Student: One arginine on the target is surrounded by contacts from both chains of our antibody Fv. The target is a helix-hairpin-helix DNA-binding motif class 1 domain-containing protein from Polyangiaceae.

Its sequence: MLDGGIADAEVPATAVLPDGRVVLNLASAEDLRRLPGIGPTKAAGILALRMKLKRFRKIEDLRRVKGIGRRSLERLRPLCVVDPP

The starting design: VH: EVQLQESGPSLVKPSQTLSLTCSVTGDSVADGEWSWIRKFPGNKLEYMGYIDTDGRTGYHPSLKSRISITRDTSKNQHYLQLSSVTTEDTATYYCANDDEGYWGEGTLVTVSA VL: DIVLTQSPATLSVTPGDSVSLSCRASQSVSNNLHWYQQKSHESPRLLIKYISERDSGIPSRFSGSGSGTDFTLSINSVETEDFGMYFCQQDSIDSTTFGGGTKLEIK

Backbone model:
């Protein structure tokens, strides 16, 4: 299947929306490290929590990650969505 | 495995500055939100303030003029200073990690002439 | 400021009884509501975080429920080691406050 559907748009294999927001339930560690203050340790923590919860239900779940407090969450909120729209 | 331990004087005179140290093992004080909470006689709890990963602080409004929370990441400690104390500052003082809800054992500080 | 009102102030029970402790917030705290146990001369012990998630190592007889402004800690079949103080905490972006506590004591 090589015809016109692929030529219409580049669909990246990442969980980053066209407006730049990261989709938390689809994100890889690399996708998560795009976020301010999210290094390898916090990205791993986010993925571990996602696995424990099976999926995030709300962005506030991120507060359960070590090093992501209530202040960090407010900075992340406009930069993330839980699920694809 | 994470342990928090308060240390400092148990008796302070009115008008002096109360200075306490929180020593942390098993976690890094450079990450997360680290706080001081006090329990008054009668079991009332007051959140005094915090220092977060970025080194930003926030303080209870009634304490803003006389409280300072700082840290030394090389010693893995954070500190409370409360100036101009009165007998109403007599309480058990706890340090805590806000993100995981882990508290130290607490230290009783009595303010008495 | 967000005020947390706990009731009852004291709850006298026999081991084996099931009990519910109430925490009411003066305004919505979303899911930022946590429960602690504190026994005499000990540090507070986190029991329940984010309304209903038990902290690691907390026995299943403890559970939390509620939403918005009304929250409940339930202890199913109280054991002798459960007697002590219980308090709720909210930690929204703007503040952290604690309830006045409920003393669970042996009848």
């Amino acid at each position: 299947m090589l015809d016109g559907g692929i030529a219409d748009a580049e669909v990246p294999a990442t969980a980053v929306l066209p407006d730049g927001r990261v989709v938390l339930n689809l994100a890889s560690a690399e996708d998560l490290r795009r976020l301010p203050g999210i290094g390898p340790t916090k990205a791993a923590g986010i993925l571990a929590l996602r696995m424990k919860l099976k999926r995030f239900r709300k962005i506030e779940d991120l507060r359960r990650v070590k090093g992501i407090g209530r202040r960090s969450l407010e900075r992340l909120r406009p930069l993330c969505v839980v699920d694809p729209p | 495995e994470v342990q928090l331990q308060e240390s400092g004087p148990s008796l302070v005179k009115p008008s002096q500055t109360l200075s306490l140290t929180c020593s942390v093992t098993g976690d890094s004080v450079a990450d997360g939100e680290w706080s001081w909470i006090r329990k008054f006689p009668g079991n009332k709890l007051e959140y005094m303030g915090y220092i977060d990963t970025d080194g930003r602080t926030g303080y209870h409004p009634s304490l803003k003029s006389r409280i300072s929370i700082t840290r030394d990441t090389s010693k893995n400690q954070h500190y409370l200073q409360l100036s101009s104390v009165t007998t109403e500052d007599t309480a058990t003082y706890y340090c805590a990690n806000d993100d995981e809800g882990y508290w130290g054992e607490g230290t009783l500080v009595t303010v008495s002439a | 400021d967000i005020v947390l009102t706990q009731s009852p102030a004291t709850l006298s029970v026999t081991p084996g009884d099931s009990v519910s402790l109430s925490c009411r917030a003066s305004q919505s705290v979303s899911n930022n509501l946590h429960w602690y146990q504190q026994k005499s001369h000990e540090s507070p012990r986190l029991l329940i975080k984010y309304i209903s998630e038990r902290d690691s190592g907390i026995p299943s007889r403890f559970s939390g429920s509620g939403s918005g402004t009304d929250f409940t800690l339930s202890i199913n079949s109280v054991e002798t080691e459960d007697f002590g103080m219980y308090f709720c905490q909210q930690d929204s972006i703007d503040s952290t406050t604690f309830g006045g506590g409920t003393k669970l004591e042996i009848k």

What holds that arginine?

Tutor: That is Arg70, salt-bridged to VH Glu33 and VH Asp98 and hydrogen-bonded to VH Tyr47 and VL Thr96. Binder residues carry VH or VL, unmarked ones are the target's, and numbering runs sequentially along each chain. Every structure and outcome we discuss is computed, with no experimental check. Each step is compared with the parent, the best design so far.

Student: VH Arg56, in CDR-H2, has no steady target contact. Any binding benefit from VH R56G?

Tutor: Yes, a predicted benefit, so this becomes the parent. The glycine grazes Arg71, and VH Asp31 gains a salt bridge to Lys42, though VH Tyr50 loses its hydrogen bond to Arg71. Removing a long, positive side chain probably suits this arginine-rich patch.

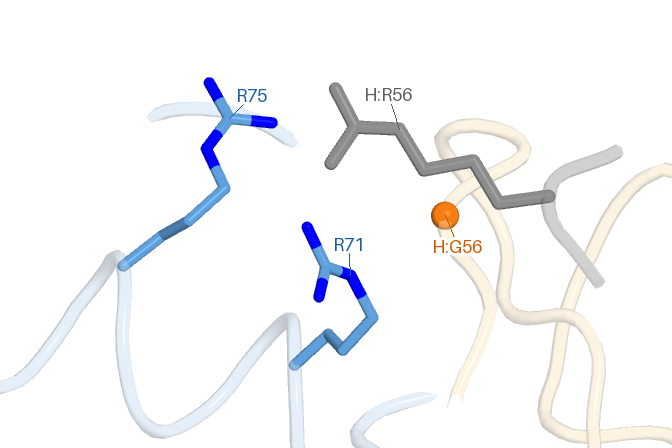
VH R56G beside Arg71 and Arg75, with the old side chain gray, the new residue orange and target residues blue. The close-ups each come from a single predicted structure, whose polar contacts are dashed; only those that persist from model to model count as bonds in the text.

Student: VH Asp52 hydrogen-bonds to the backbone of Arg71 and Ser72, while VL Glu53 pairs with Lys52 and Arg64. Is VH D52E with VL E53D an upgrade?

Tutor: Yes, a large predicted upgrade, and both carry forward. VH Glu52 bonds to the backbone from Gly69 through Ser72, plus the Ser72 side chain, and VL Asp53 keeps both salt bridges. Glutamate's longer reach to the start of that helix is the likely reason, though the substitutions come together.

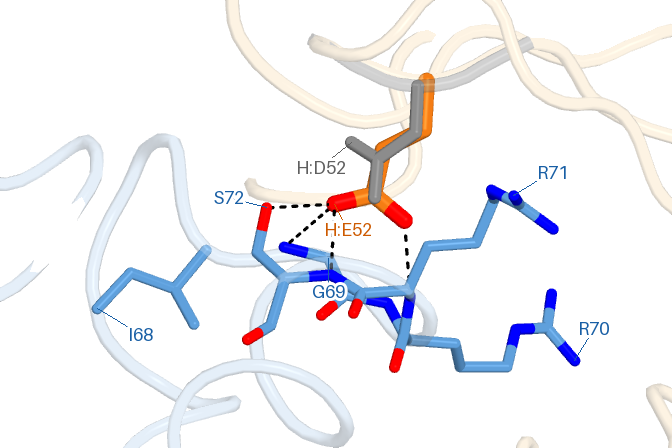
VH D52E with the target stretch from Ile68 to Ser72.

Student: VH Thr53 grazes Lys42, Gly67 and Ser72, and VH Asp99 contacts Lys66 and the Gly67 backbone. VL Tyr50 rests on Arg64, and VL Ser95 brushes Arg70. Do VH T53I and D99E with VL Y50R and S95F cost us anything?

Tutor: Yes, much predicted binding is lost, and no reliable pose emerges. The parent stays. An arginine facing Arg64 may be repelled, and the larger side chains may crowd the interface.

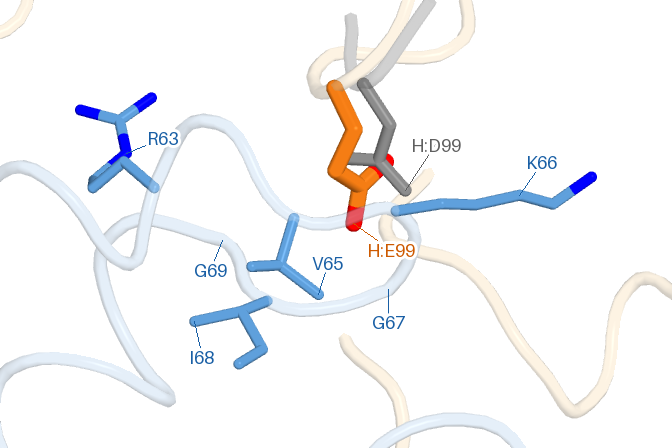
VH D99E near Arg63 and the loop from Val65 to Gly69.

Student: Take just those lightly touching residues, VH Thr53 and VL Ser95. Judge VH T53Y with VL S95Y: does binding drop?

Tutor: Yes, it drops steeply in the prediction, leaving no dependable pose. Perhaps one or both positions lack room for an aromatic ring.

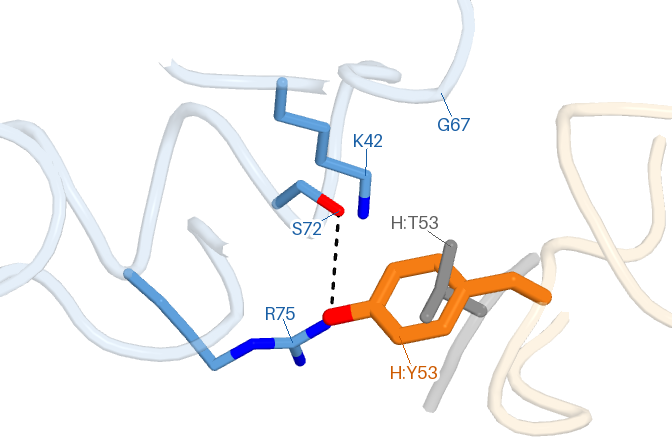
VH T53Y among Lys42, Gly67, Ser72 and Arg75.

Student: VH Asp27 forms a salt bridge with Lys66, and VL Asn31 hydrogen-bonds to Lys58. Do VH D27Q and VL N31E make the association less stable?

Tutor: Yes, far less stable as modelled. VH Gln27 has no steady contact, while VL Glu31 pairs with Lys58 and Arg64 but sits near the like-charged Asp61. The pose shifts, trading salt bridges elsewhere. The lost Lys66 pairing and the repulsion may outweigh the gains.

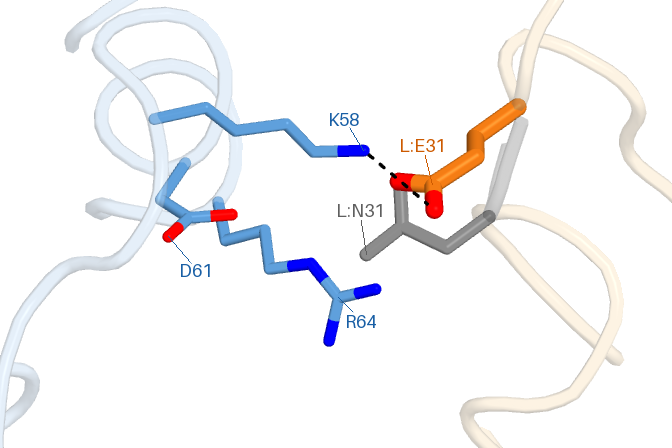
VL N31E with Lys58, Asp61 and Arg64.

Student: VH Asp98, in CDR-H3, pairs with Arg70. Any binding benefit from VH D98E?

Tutor: No benefit and no harm predicted, so the parent stays. The glutamate has no steady target contact. The bridge may be dispensable because other residues still hold Arg70.

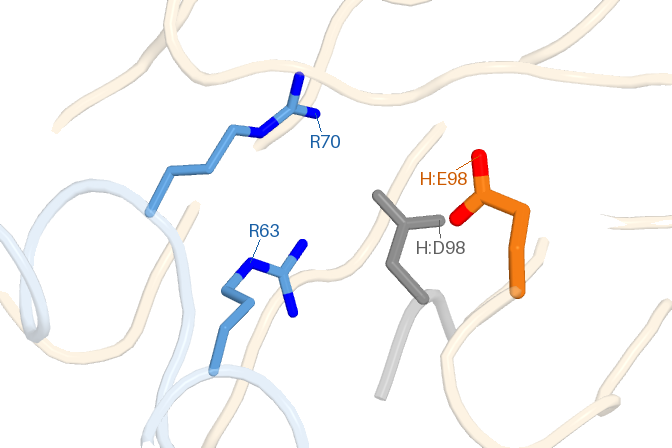
VH D98E with Arg63 and Arg70.

Student: VH Asp99 contacts Lys66 and Gly67, and VL Ser52 has no steady partner. In CDR-L3, VL Asp91 grazes Arg63 and VL Ile93 leans on Leu73. Is VH D99N with VL S52D, D91G and I93N an upgrade?

Tutor: Yes, a predicted upgrade, and our new parent. VH Asn99 hydrogen-bonds to the Ile68 backbone, and the VL Gly91 backbone to Arg63. VL Asn93 bonds to Arg63 and Glu74 and lies against Arg70, while VL Asp52 remains unpartnered. This polar network plausibly helps, but no single substitution can take the credit.

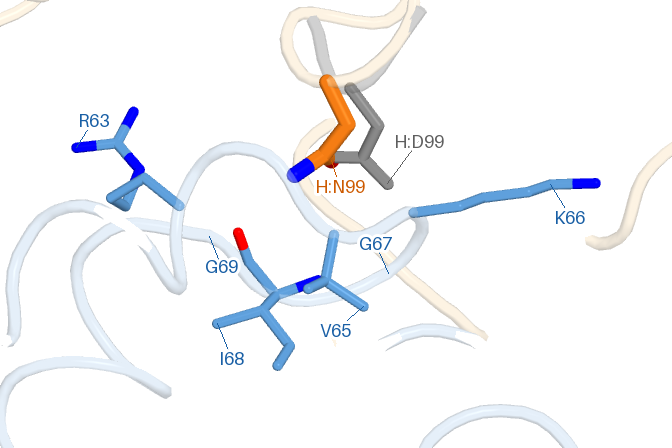
VH D99N beside Arg63 and the loop containing Lys66, Gly67 and Ile68.

Student: VH Gly56 grazes Arg71, VH Glu100 rests on Lys66, VL Ser30 bonds to Lys58, and VL Gly91 to Arg63. Do VH G56H and E100P with VL S30P and G91S cost us anything?

Tutor: Yes, a large loss of computed binding. VH His56 lies against Arg71, but the other three contacts fade or vanish, as do the CDR-H3 bonds to Arg70 and Ile68. Proline restricts the backbone, so altered loop shapes may contribute.

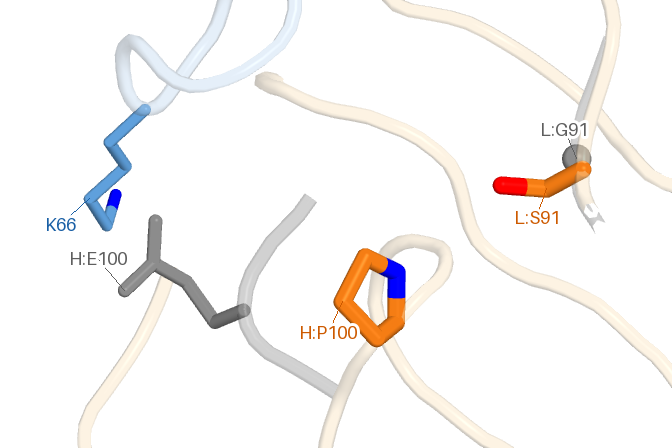
VL G91S and VH E100P, with Lys66 drawn.

Student: VL Ser95 only brushes Arg70. Judge VL S95T: does binding drop?

Tutor: No, it is predicted to hold steady, and we keep the parent. Threonine brushes Arg70 too, though VL Gly91 loses its bond to Arg63. An extra methyl group seems tolerable here.

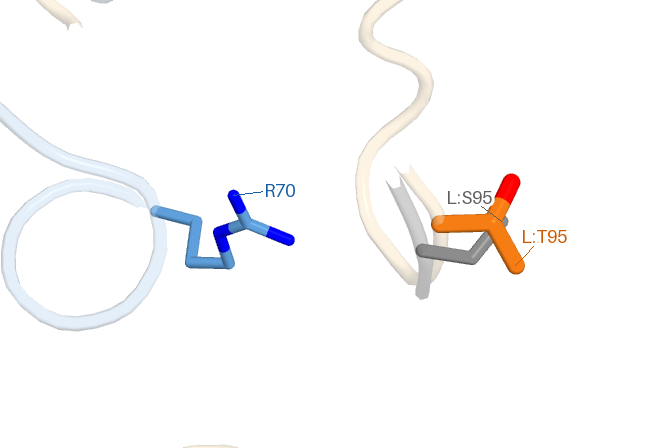
VL S95T next to Arg70.

Student: VH Asp31 pairs with Lys42, VH Gly56 and VH Thr57 graze Arg71, and VL Gly91 bonds to Arg63. Do VH D31Y, G56D and T57W with VL G91Q make the association less stable?

Tutor: Yes, the modelled association is much less stable. VH Tyr31 rests on Lys66, VH Asp56 pairs with Arg75, and the VH Trp57 backbone bonds to Arg71. However, VL Gln91 makes only glancing contacts, and VH Glu33 and VH Glu52 lose their bonds to the Arg70 backbone. Those central bonds may matter more than the additions.

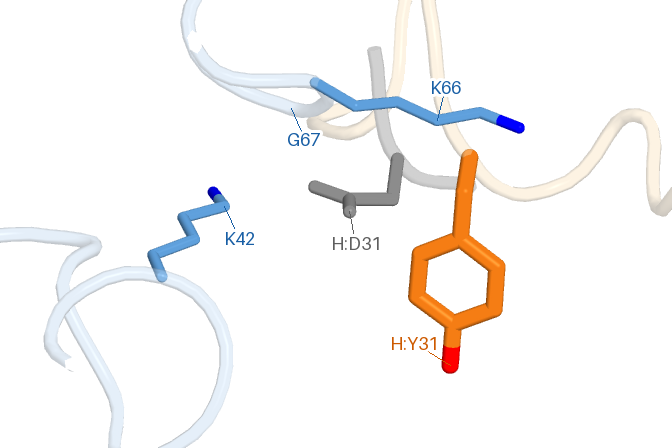
VH D31Y with Lys42, Lys66 and Gly67.

Student: VH Glu52 holds the backbone from Gly69 to Ser72. Any binding benefit from VH E52N?

Tutor: None. It is a severe predicted liability, with no trustworthy pose. This step isolates the position: asparagine is shorter and neutral, and probably cannot replace a carboxylate accepting hydrogen bonds at the start of a helix.

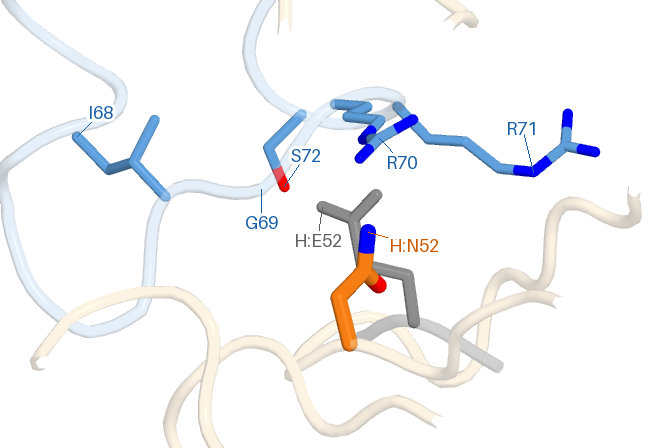
VH E52N alongside Ile68 through Ser72.

Student: VH Asp98 still pairs with Arg70 in the current parent. Is VH D98E an upgrade here?

Tutor: No, more of a predicted sidegrade, and it isn't kept. The bridge disappears again, along with hydrogen bonds elsewhere to Ile68 and Arg63. The contacts don't explain why that costs so little.

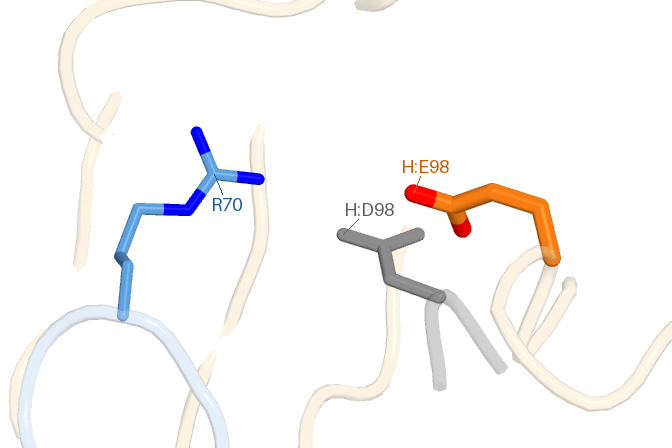
VH D98E beside Arg70.

Student: VH Asn99 bonds to the Ile68 backbone. Does VH N99S cost us anything?

Tutor: No cost; predicted binding holds, and the parent stays. Serine merely skims Val65, Lys66 and Gly67, which suggests the Ile68 bond is not essential.

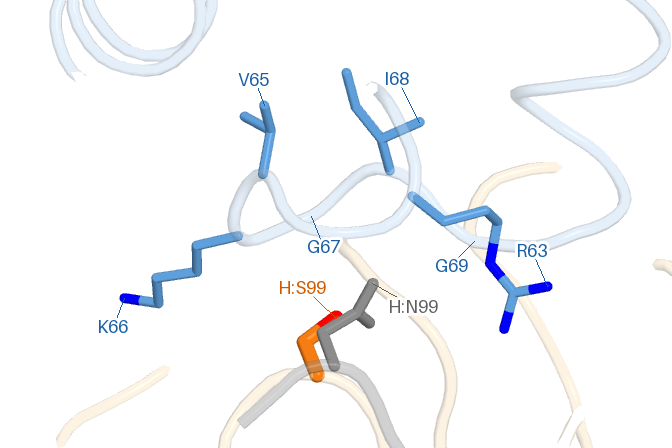
VH N99S near Arg63 and Val65 through Gly69.

Student: VH Glu52 and VH Asn99 bond to the target backbone, VH Gly56 grazes Arg71, and VH Gly58 has no steady contact. Judge VH E52D, G56K, G58E and N99D together: does binding drop?

Tutor: Yes, predicted binding drops sharply, with no convincing pose. Both aspartates appear in earlier parents that do dock, so they are unlikely to be the whole story. Shorter reach at VH position 52 may combine with a lysine repelled by Arg71.

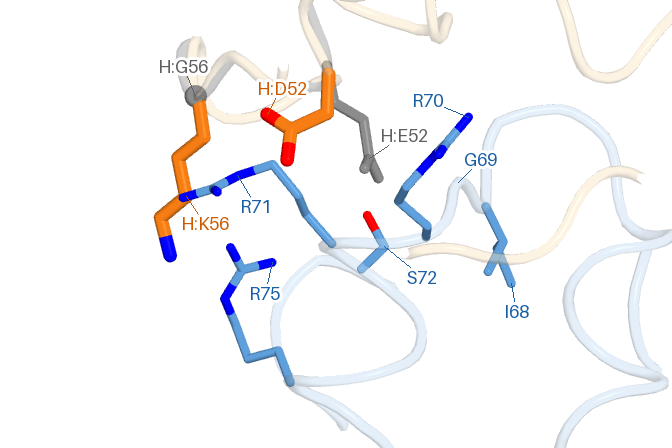
VH E52D and G56K laid onto the parent's pose, with Ile68 through Ser72 and Arg75.

Student: VH Thr53 lightly touches Lys42, Gly67 and Ser72. Does VH T53E make the association less stable?

Tutor: Yes, it is computed to be less stable, although the glutamate forms salt bridges with Lys42 and Arg75. The contacts don't explain this. One possibility is that stripping water from the charge costs more than the pairing repays.

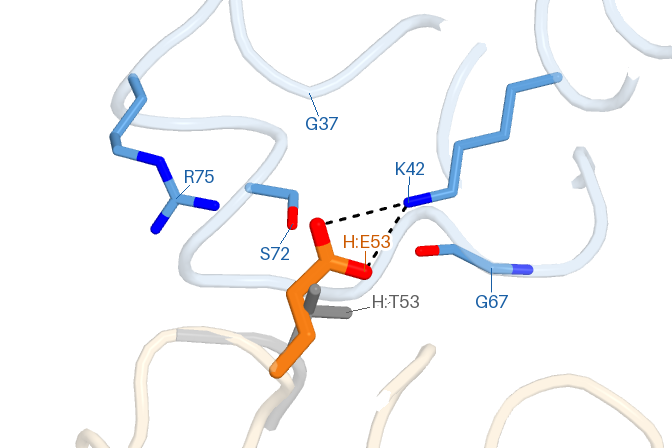
VH T53E among Gly37, Lys42, Gly67, Ser72 and Arg75.

Student: VH Asp27 pairs with Lys66, and VL Asp53 with Lys52 and Arg64. Any binding benefit from VH D27H with VL D53W?

Tutor: None; the pair is a predicted liability. The histidine rests on Lys66, and the tryptophan on Leu49, Lys52 and Arg64. Ring packing appears to be a poor exchange for those salt bridges.

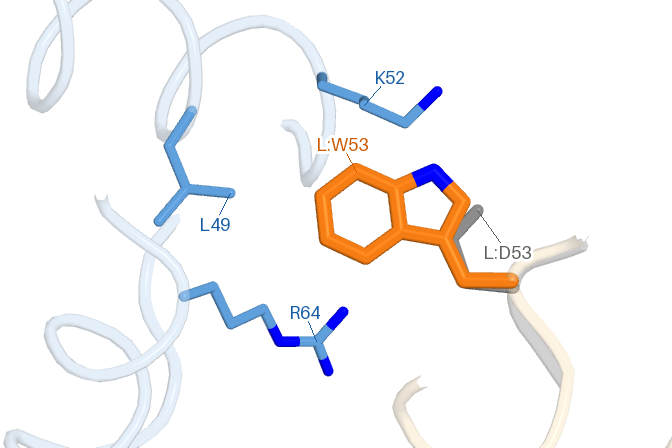
VL D53W with Leu49, Lys52 and Arg64.

Student: VH Asp54 pairs with Arg71 and Arg75, and VL Asp53 still with Lys52 and Arg64. Is VH D54L with VL D53S an upgrade?

Tutor: No, a major predicted downgrade, and the binder cannot be placed reliably. Removing acids from two separate basic patches probably undermines the charge matching, though their shares can't be separated.

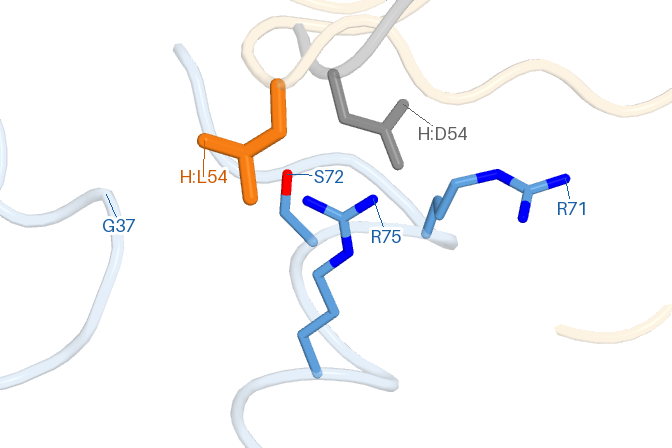
VH D54L near Gly37, Arg71, Ser72 and Arg75.

Student: VH Glu33 pairs with Arg63 and Arg70, and VH Tyr50 lies against Arg70 and Arg71. VL Asn31 skims Lys58, Asp61 and Arg64, and VL Asn32 brushes Arg63. Do VH E33R and Y50F with VL N31R and N32R cost us anything?

Tutor: Yes, expected binding falls heavily, and no credible pose remains. Three new arginines facing a positive surface, one replacing a central acid, make repulsion the likely cause. The phenylalanine's own effect is unknown.

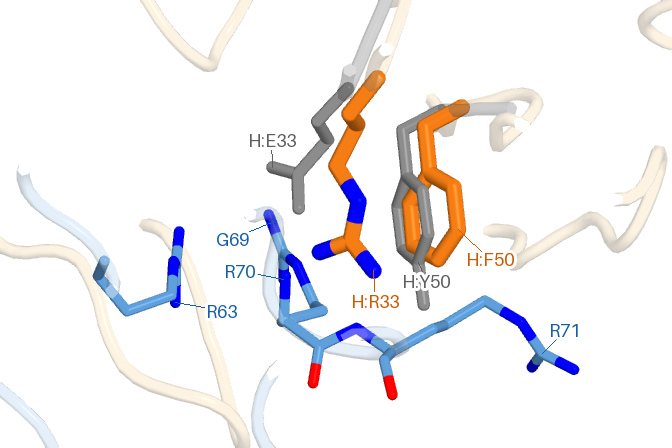
VH E33R and Y50F laid onto the parent's pose, with Arg63, Gly69, Arg70 and Arg71.

Student: Which design comes out best overall?

Tutor: The parent from step seven, carrying VH D52E, R56G and D99N with VL S52D, E53D, D91G and I93N. It is predicted to bind far better than the start, with a confidently modelled interface.

Its sequences: VH: EVQLQESGPSLVKPSQTLSLTCSVTGDSVADGEWSWIRKFPGNKLEYMGYIETDGGTGYHPSLKSRISITRDTSKNQHYLQLSSVTTEDTATYYCANDNEGYWGEGTLVTVSA VL: DIVLTQSPATLSVTPGDSVSLSCRASQSVSNNLHWYQQKSHESPRLLIKYIDDRDSGIPSRFSGSGSGTDFTLSINSVETEDFGMYFCQQGSNDSTTFGGGTKLEIK

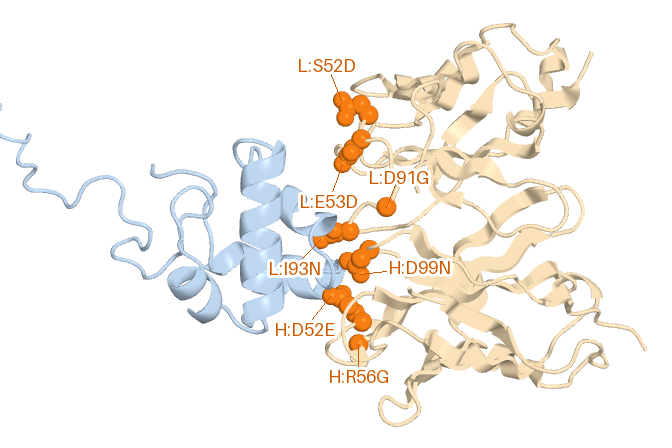
The whole final complex, with the target pale blue, the binder pale orange and side chains that differ from the start as orange spheres.

Student: So what does this target want from a binder?

Tutor: The predictions favor precisely placed acids against its basic surface. The clearest case is VH Glu52, reaching the backbone from Gly69 to Ser72. Around it, VH Glu33 pairs with Arg63 and Arg70, VH Asp54 with Arg71 and Arg75, VH Asp27 with Lys66, VH Asp31 with Lys42, and VL Asp53 with Lys52 and Arg64, although the evidence for those comes from combined substitutions. The tyrosines at position 50 of both chains lie against arginines.

They also favor glycine over arginine at VH 56 and, as part of a group, VL Gly91 and VL Asn93 beside Arg63. VH 98, VH 99 and VL 95 tolerate conservative changes. They argue against adding positive charge, replacing the paired acids with neutral side chains, and putting bulky residues at VH 53 and VL 95 together. Even an extra acid can lower predicted binding, as at VH 53, so placement matters as well as charge.